# A nanobody against a stress-response A/B barrel protein

The surface this nanobody covered was a helix, an adjacent strand and the short loop joining them, on a stress-response A/B barrel domain-containing protein from Lachnospiraceae.

Target sequence: MLRHIVMWKFNEGINIPRLGEEIKTSLLELCGRMSEVEHADVVYNILPTSTHDIILILDVKDKAALDKYASCREHIAIVDSLIKPNTNSRVAIDYFV

Starting nanobody: QLQLVESGGGLVQAGGSLRLSCTASGSGTTMGWFRQGPGKEREFVAYITPDGATIYYADSVKGRFTISRDNAKNTLYLQMNSLKSEDTAVYYCAAMFQVGSSFDKVWGKGTRVTVSS

In silico complex, binder last:
């Protein structure tokens, strides 16, 4: 099992609960339809001590499954419409579990 | 914990119909059908939310297959009409077992559908 973790920081002035819920819903719905995805978790946080505002935790079988998720048209559409225009930092780590 | 048992698979002629069932051992979550044809990767077929309000179909089955559920019996159905040889596959029931902000996908063992010409 390969675990993919991504955290994003929203731009200043973004309504975190509103955008966070929209991203969460969109990503979880996509992940539910993908046979490659075994686990998905999307959480946004408003605590002042957090360095980032939203996290995705994704479990897939292997690197090929991760690449299929990453290159999927619907995933790219979510990233281009909801995430990239509204964020200024992205960090990620991938590891086997 | 959550267990899924599919039934209703078999051999059917092209143009025919078949109804698959999946019984869950636990309370309702979003559930769906996936299938794996010979030499192919497992692919999405359809899913339905617990309240039945949201249903998705893969383009390849839209208009021919109908997903439904009976929450009193914890049972998911797939009515497959106008079957084609391309529909030959092992059909898997899946549940998105949700805890808070996350889900785990739980799979049944599958039921085989063979469509002959």
């Amino acid at each position: 099992m390969l675990r993919h973790i991504v955290m994003w920081k929203f731009n200043e002035g973004i309504n975190i609960p509103r955008l966070g819920e929209e991203i969460k819903t969109s990503l979880l719905e996509l992940c539910g339809r993908m046979s490659e995805v075994e686990h998905a978790d999307v959480v946004y946080n408003i605590l002042p001590t957090s360095t980032h505002d939203i996290i995705l935790i994704l479990d897939v079988k292997d690197k090929a499954a991760l690449d299929k998720y990453a290159s999927c048209r619907e995933h790219i559409a979510i990233v281009d419409s909801l995430i990239k225009p509204n964020t200024n930092s992205r960090v990620a780590i991938d590891y086997f579990v | 914990q959550l267990q899924l048992v599919e039934s209703g698979g078999g051999l059917v002629q092209a143009g025919g119909s078949l109804r698959l069932s999946c019984t869950a051992s636990g309370s309702g979550t979003t559930m769906g059908w996936f299938r794996q044809g010979p030499g192919k990767e497992r692919e999405f077929v359809a899913y339905i939310t617990p309240d039945g309000a949201t249903i998705y179909y893969a383009d390849s089955v839209k208009g021919r297959f109908t997903i439904s559920r009976d929450n009193a019996k914890n049972t998911l159905y797939l009515q497959m009409n106008s079957l084609k040889s391309e529909d030959t596959a092992v059909y898997y029931c899946a549940a998105m077992f949700q805890v808070g902000s996350s889900f785990d996908k739980v799979w049944g063992k599958g039921t085989r559908v063979t469509v002959s010409s």

Numbering runs sequentially along each chain and follows no antibody scheme. Nothing was measured at the bench, so every structure and binding outcome here is a prediction.

The target's helix presented Lys24, Leu28, Glu29 and Cys31 to Arg33, its loop Met34 to Val37, and its strand Glu38 to Val43. The binder's Phe34, Phe44, Tyr47 and Tyr56 gathered around target Arg33, while its CDR3 loop reached across helix and strand.

## Between helix and strand

The first step made two swaps in CDR3, Phe103Leu and Lys105His. Phe103 had rested against target Leu28, Cys31, Gly32, Val37 and Ala40, and Lys105 had hydrogen-bonded to the backbone of Cys31, Met34 and Val37. The pair left the nanobody a weaker predicted binder, so the starting sequence remained the working design. Leu103 packed only against Cys31 and Gly32, and His105 bonded to the backbone of Gly32 and Val37. Either the thinner packing or the altered bonding could have been responsible.

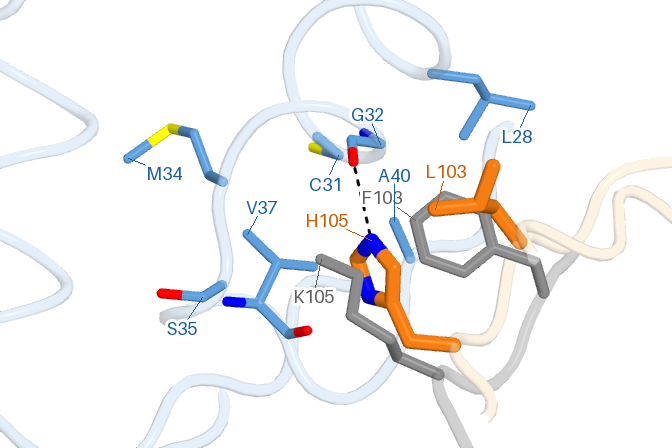
Phe103Leu and Lys105His near target Leu28, Cys31, Gly32, Met34 and Val37, with old side chains gray, new ones orange and target residues blue. Dashes in these pictures mark polar contacts in a single prediction; the text follows the consensus of the predictions, so the two can differ.

Next, Lys105Trp alone replaced the lysine that bonded to the target's backbone at the end of the helix. Where this swap was made, predicted affinity fell steeply, and lysine was kept. The variant could not be placed reliably on the target. Exposed carbonyls at a helix end suit a slender, positively charged donor, a role that a bulky indole probably could not fill.

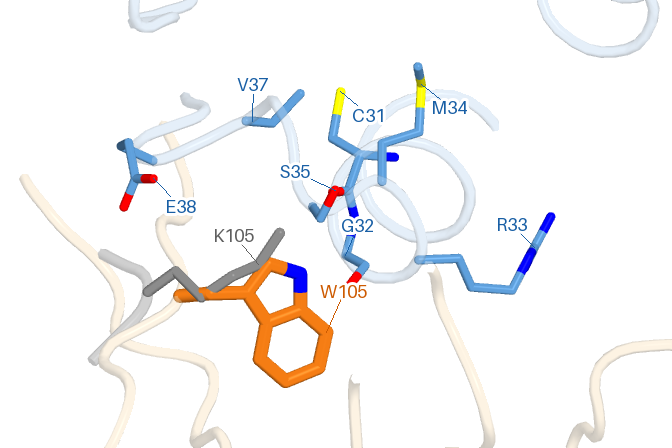
Lys105Trp laid onto the earlier design's pose, beside target Cys31, Gly32, Met34 and Val37.

Met96Ile and Phe103Met came together, changing a binder residue that touched target Gly32 and the aromatic ring lying between helix and strand. The change helped modelled binding and became the working design. Ile96 still touched Gly32. Met103 lay against Cys31, Gly32, Val37 and His39 and kept the main-chain bond to Ala40, while binder Gln98 reached target Leu28 and binder Ser102 bonded to Asp41. Flexible methionine may have fitted the groove better, but the swaps were not tested separately.

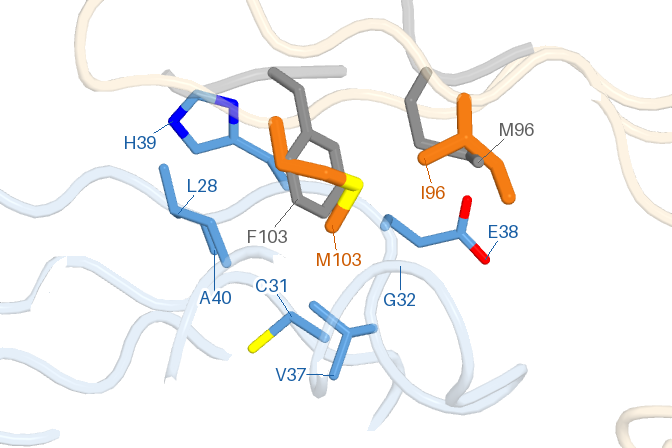
Met96Ile and Phe103Met with target Leu28, Cys31, Gly32, Val37, His39 and Ala40.

## Along the strand at Asp41

Ser101Asn altered a binder serine that hydrogen-bonded to target Asp41 and paired, main chain to main chain, with Val42. The mutant's predicted binding was enhanced, and it was carried forward. Asn101 kept the Val42 pairing, bonded to Lys24 in place of Asp41, and packed against Lys24 and Val43. Binder Met103 also gained contact with Leu28. The longer amide probably helped by reaching helix and strand at once.

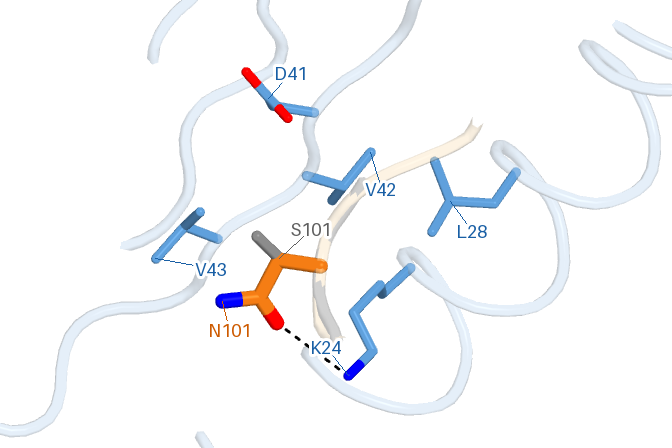
Ser101Asn with target Lys24, Asp41, Val42 and Val43.

One position along, Ser102Asn replaced another hydroxyl bonded to target Asp41. This left a much weaker binder in the prediction, and serine stayed. Asn102 leaned on Asp41 without bonding to it. Binder Met103 traded Leu28 for Ala40, and a salt bridge from binder Arg42 to target Glu38 disappeared. The larger side chain seemed unable to reproduce the hydroxyl's geometry against the carboxylate.

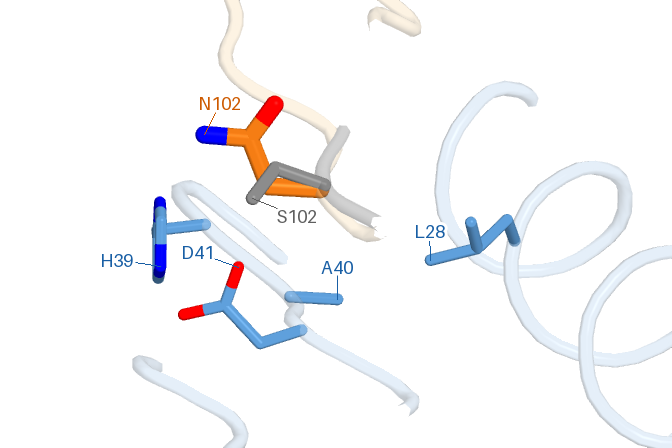
Ser102Asn with target His39, Ala40 and Asp41.

## The rim, at CDR2 and CDR1

Thr54Arg changed a CDR2 residue that had no lasting contact with the target. Computed affinity was about preserved, and the swap was not adopted. Arg54 did form a salt bridge with target Glu29, but an exposed ion pair may only just repay the cost of shedding water and ordering a long side chain.

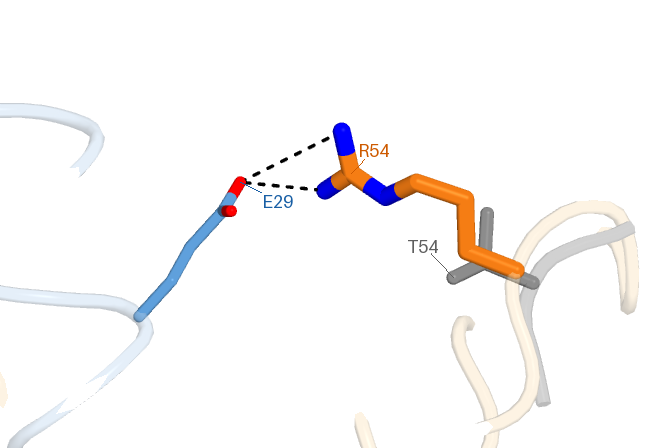
Thr54Arg with target Glu29.

Thr30Asn, in CDR1, also replaced a residue without a steady partner on the target. The change helped predicted binding and joined the working design. Asn30 made no persistent contact either, and the binder lost the Arg42 salt bridge to Glu38 and a hydrogen bond from Tyr47 to target Arg33. The contacts did not explain this gain.

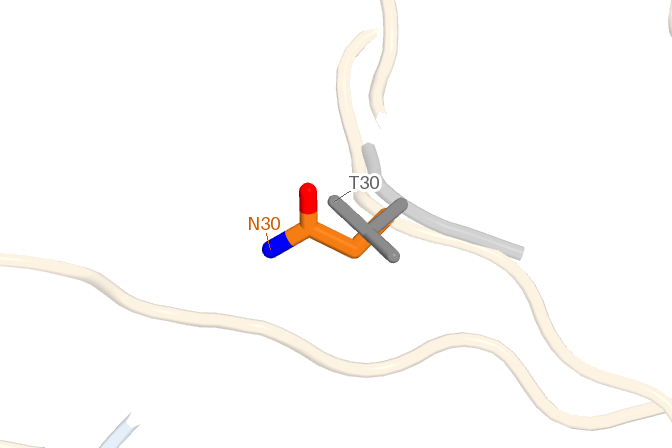
Thr30Asn, with no target residue near enough to be drawn.

## Asp41 and the helix face

Ser102Thr added a methyl group to the binder serine that bonded to target Asp41. The mutant's modelled binding was essentially preserved, and the working design kept serine. Thr102 held the Asp41 bond, while binder Met103 gained packing against Ala40 and lost a backbone hydrogen bond to His39. Retaining the hydroxyl apparently made the extra methyl tolerable.

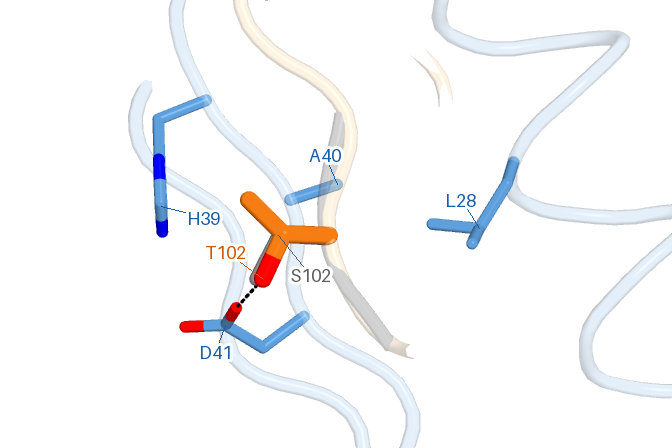
Ser102Thr with target His39, Ala40 and Asp41.

Ser102His put a ring in place of that same Asp41 partner. It left the nanobody a weaker predicted binder and was dropped. His102 bonded to both Asp41 and the backbone of Ala40, so a hydrogen bond alone was evidently insufficient. Binder Met103 lost its bond to His39, but that had happened with threonine too. The position more likely preferred a small hydroxyl to a bulky donor.

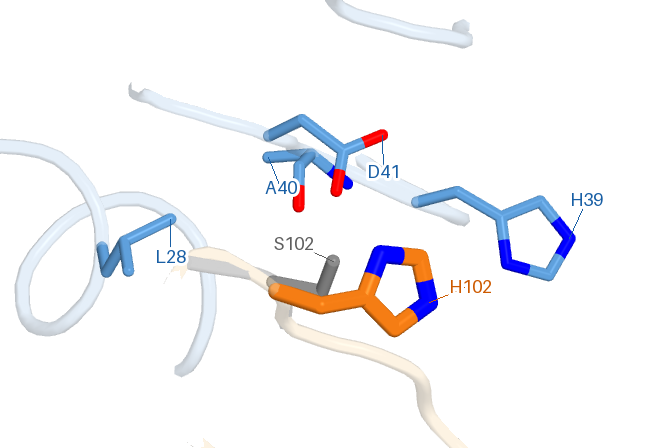
Ser102His with target His39, Ala40 and Asp41.

The following step combined Gln98Ile, at a binder residue resting on target Leu28, with Ser102Thr, opposite Asp41. With these swaps, predicted affinity climbed, and both were kept. Ile98 packed against Leu28 and Glu29, and Thr102 maintained the Asp41 bond. Because threonine alone had been neutral in the same background, the gain probably came from Ile98, whose hydrocarbon suited the leucine and the aliphatic stem of the glutamate.

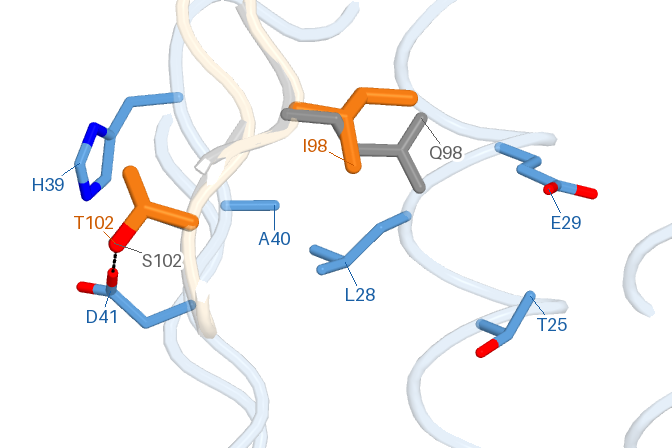
Gln98Ile and Ser102Thr with target Leu28, Glu29, His39 and Asp41.

Ile96Gln and Thr102Ile then made the binder's contact with target Gly32 polar and its partner for Asp41 nonpolar. The change badly hurt computed binding, and neither swap was retained. Gln96 stayed on Gly32 and added a bond to the backbone of Leu28. Ile102 touched Asp41 but could not bond to it, and binder Asn101 lost its bond to Lys24. Covering a carboxylate with hydrocarbon was a plausible cost, although Gln96 may have contributed.

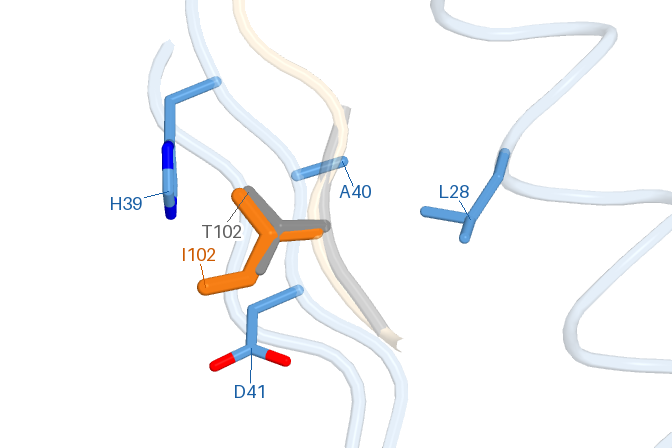
Thr102Ile with target His39, Ala40 and Asp41.

Ile96Leu arrived with Asn101Asp. The isoleucine had touched target Gly32, and the asparagine had bonded to Lys24 while lying along Val42 and Val43. This mutant's predicted binding was greatly diminished, and the working design stood. Leu96 still met Gly32 and Asp101 formed a salt bridge with Lys24, so the contacts offered no clear cause. A new negative charge near target Asp41 might have been unfavorable, or position 96 might have needed isoleucine's shape.

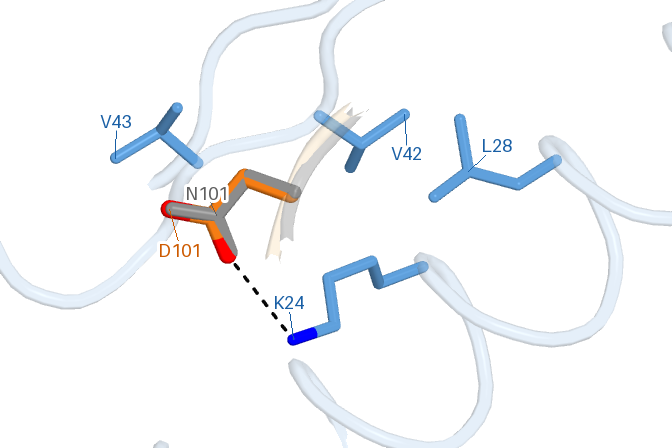
Asn101Asp with target Lys24, Val42 and Val43.

## The groove and His39

Met103Asn replaced the binder side chain that by then spanned target Leu28, Cys31, Gly32, Val37, His39 and Ala40. It left a far weaker binder in the model, so methionine remained. Asn103 kept the main-chain bond to Ala40 and added a bond to the backbone of Leu28, but packed only against Cys31. A short polar group probably left this largely nonpolar groove underfilled.

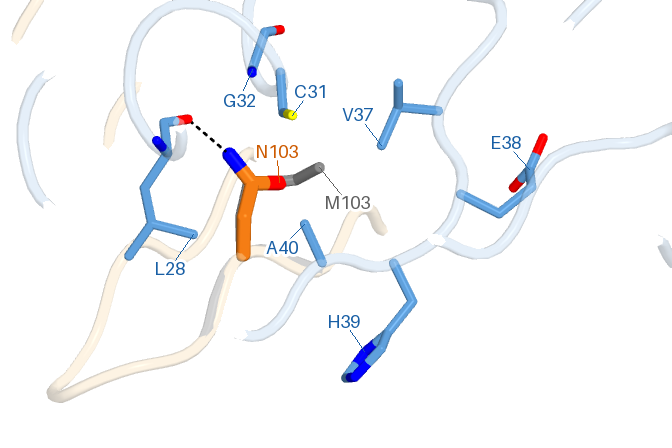
Met103Asn with target Leu28, Cys31, Gly32, Val37, His39 and Ala40.

Asp104Asn removed the charge from a binder residue that both bonded to and leaned on target His39. With this swap, expected affinity held about level, and aspartate stayed. Asn104 still hydrogen-bonded to His39, which suggested that the charge itself mattered little.

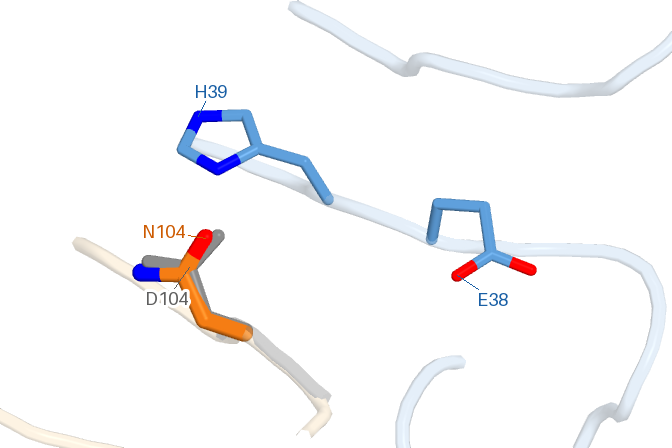
Asp104Asn with target Glu38 and His39.

Ile98Leu and Asp104Ser together altered the binder's contact with target Leu28 and Glu29 and its bond to His39. The change was roughly neutral for predicted binding and was not taken up. Leu98 covered the same helix residues, whereas Ser104 only grazed Glu38 and His39. Either both swaps were tolerated or their effects cancelled.

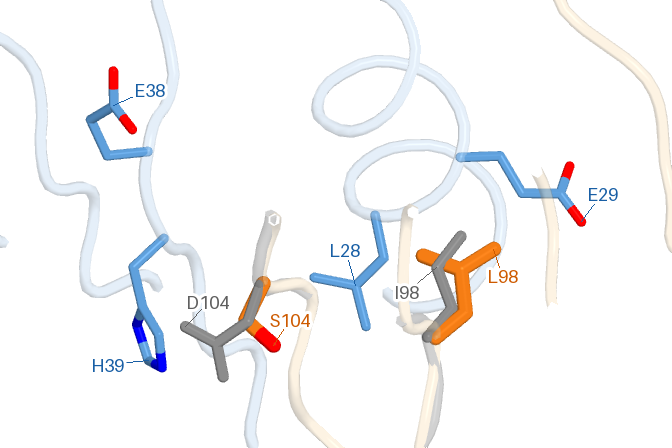
Ile98Leu and Asp104Ser with target Leu28, Glu29, Glu38 and His39.

Asp104Ser was then made alone, again removing the carboxylate that bonded to target His39. The mutant's computed binding was about preserved, and the working design was unchanged. Ser104 once more just brushed the strand, and binder Thr102 picked up contact with His39. The bond from position 104 therefore looked dispensable, and leucine at 98 appeared to have been a fair substitute for isoleucine.

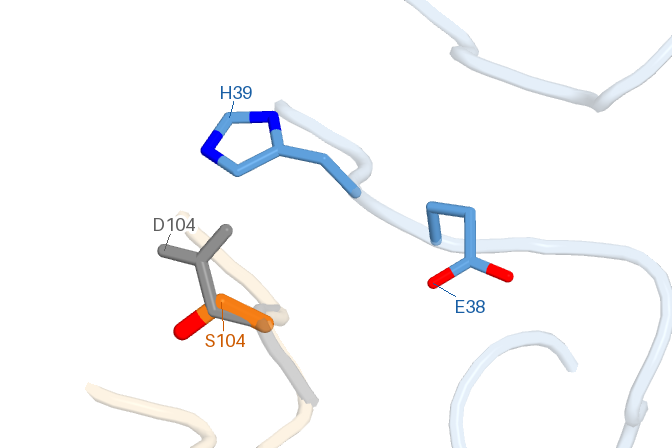
Asp104Ser with target Glu38 and His39.

## The interface as a whole

The best design carried Thr30Asn, Met96Ile, Gln98Ile, Ser101Asn, Ser102Thr and Phe103Met. It was predicted to bind far better than the starting nanobody, with a confidently modelled interface.

Final nanobody: QLQLVESGGGLVQAGGSLRLSCTASGSGTNMGWFRQGPGKEREFVAYITPDGATIYYADSVKGRFTISRDNAKNTLYLQMNSLKSEDTAVYYCAAIFIVGNTMDKVWGKGTRVTVSS

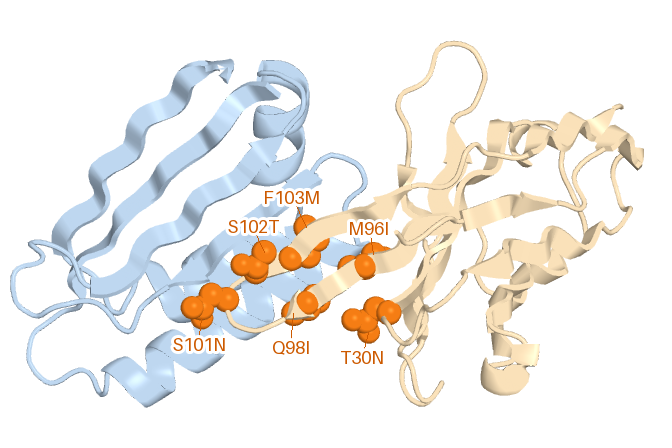
The final complex, with the target pale blue, the binder pale orange and side chains that differ from the start as orange spheres.

The predictions favored a CDR3 whose main chain paired with target Ala40 and Val42 while its side chains covered the neighboring helix. On the binder, that meant a long hydrophobic residue at 103, lysine at 105 for the carbonyls at the helix end, serine or threonine at 102 for Asp41, asparagine at 101 for Lys24, and an aliphatic residue at 98 over Leu28. Isoleucine at 96 was never tested alone, and asparagine at 30 helped for no visible reason. The binder's aromatic residues around target Arg33, and its Arg42 and Trp107 against Ser35, persisted but were not varied.

Positions 54 and 104 were indifferent to the swaps tried. The predictions disfavored tryptophan at 105, a short polar residue at 103, and larger side chains without a hydroxyl at 102. Added hydrogen bonds and salt bridges were, by themselves, a poor guide to predicted affinity on this surface.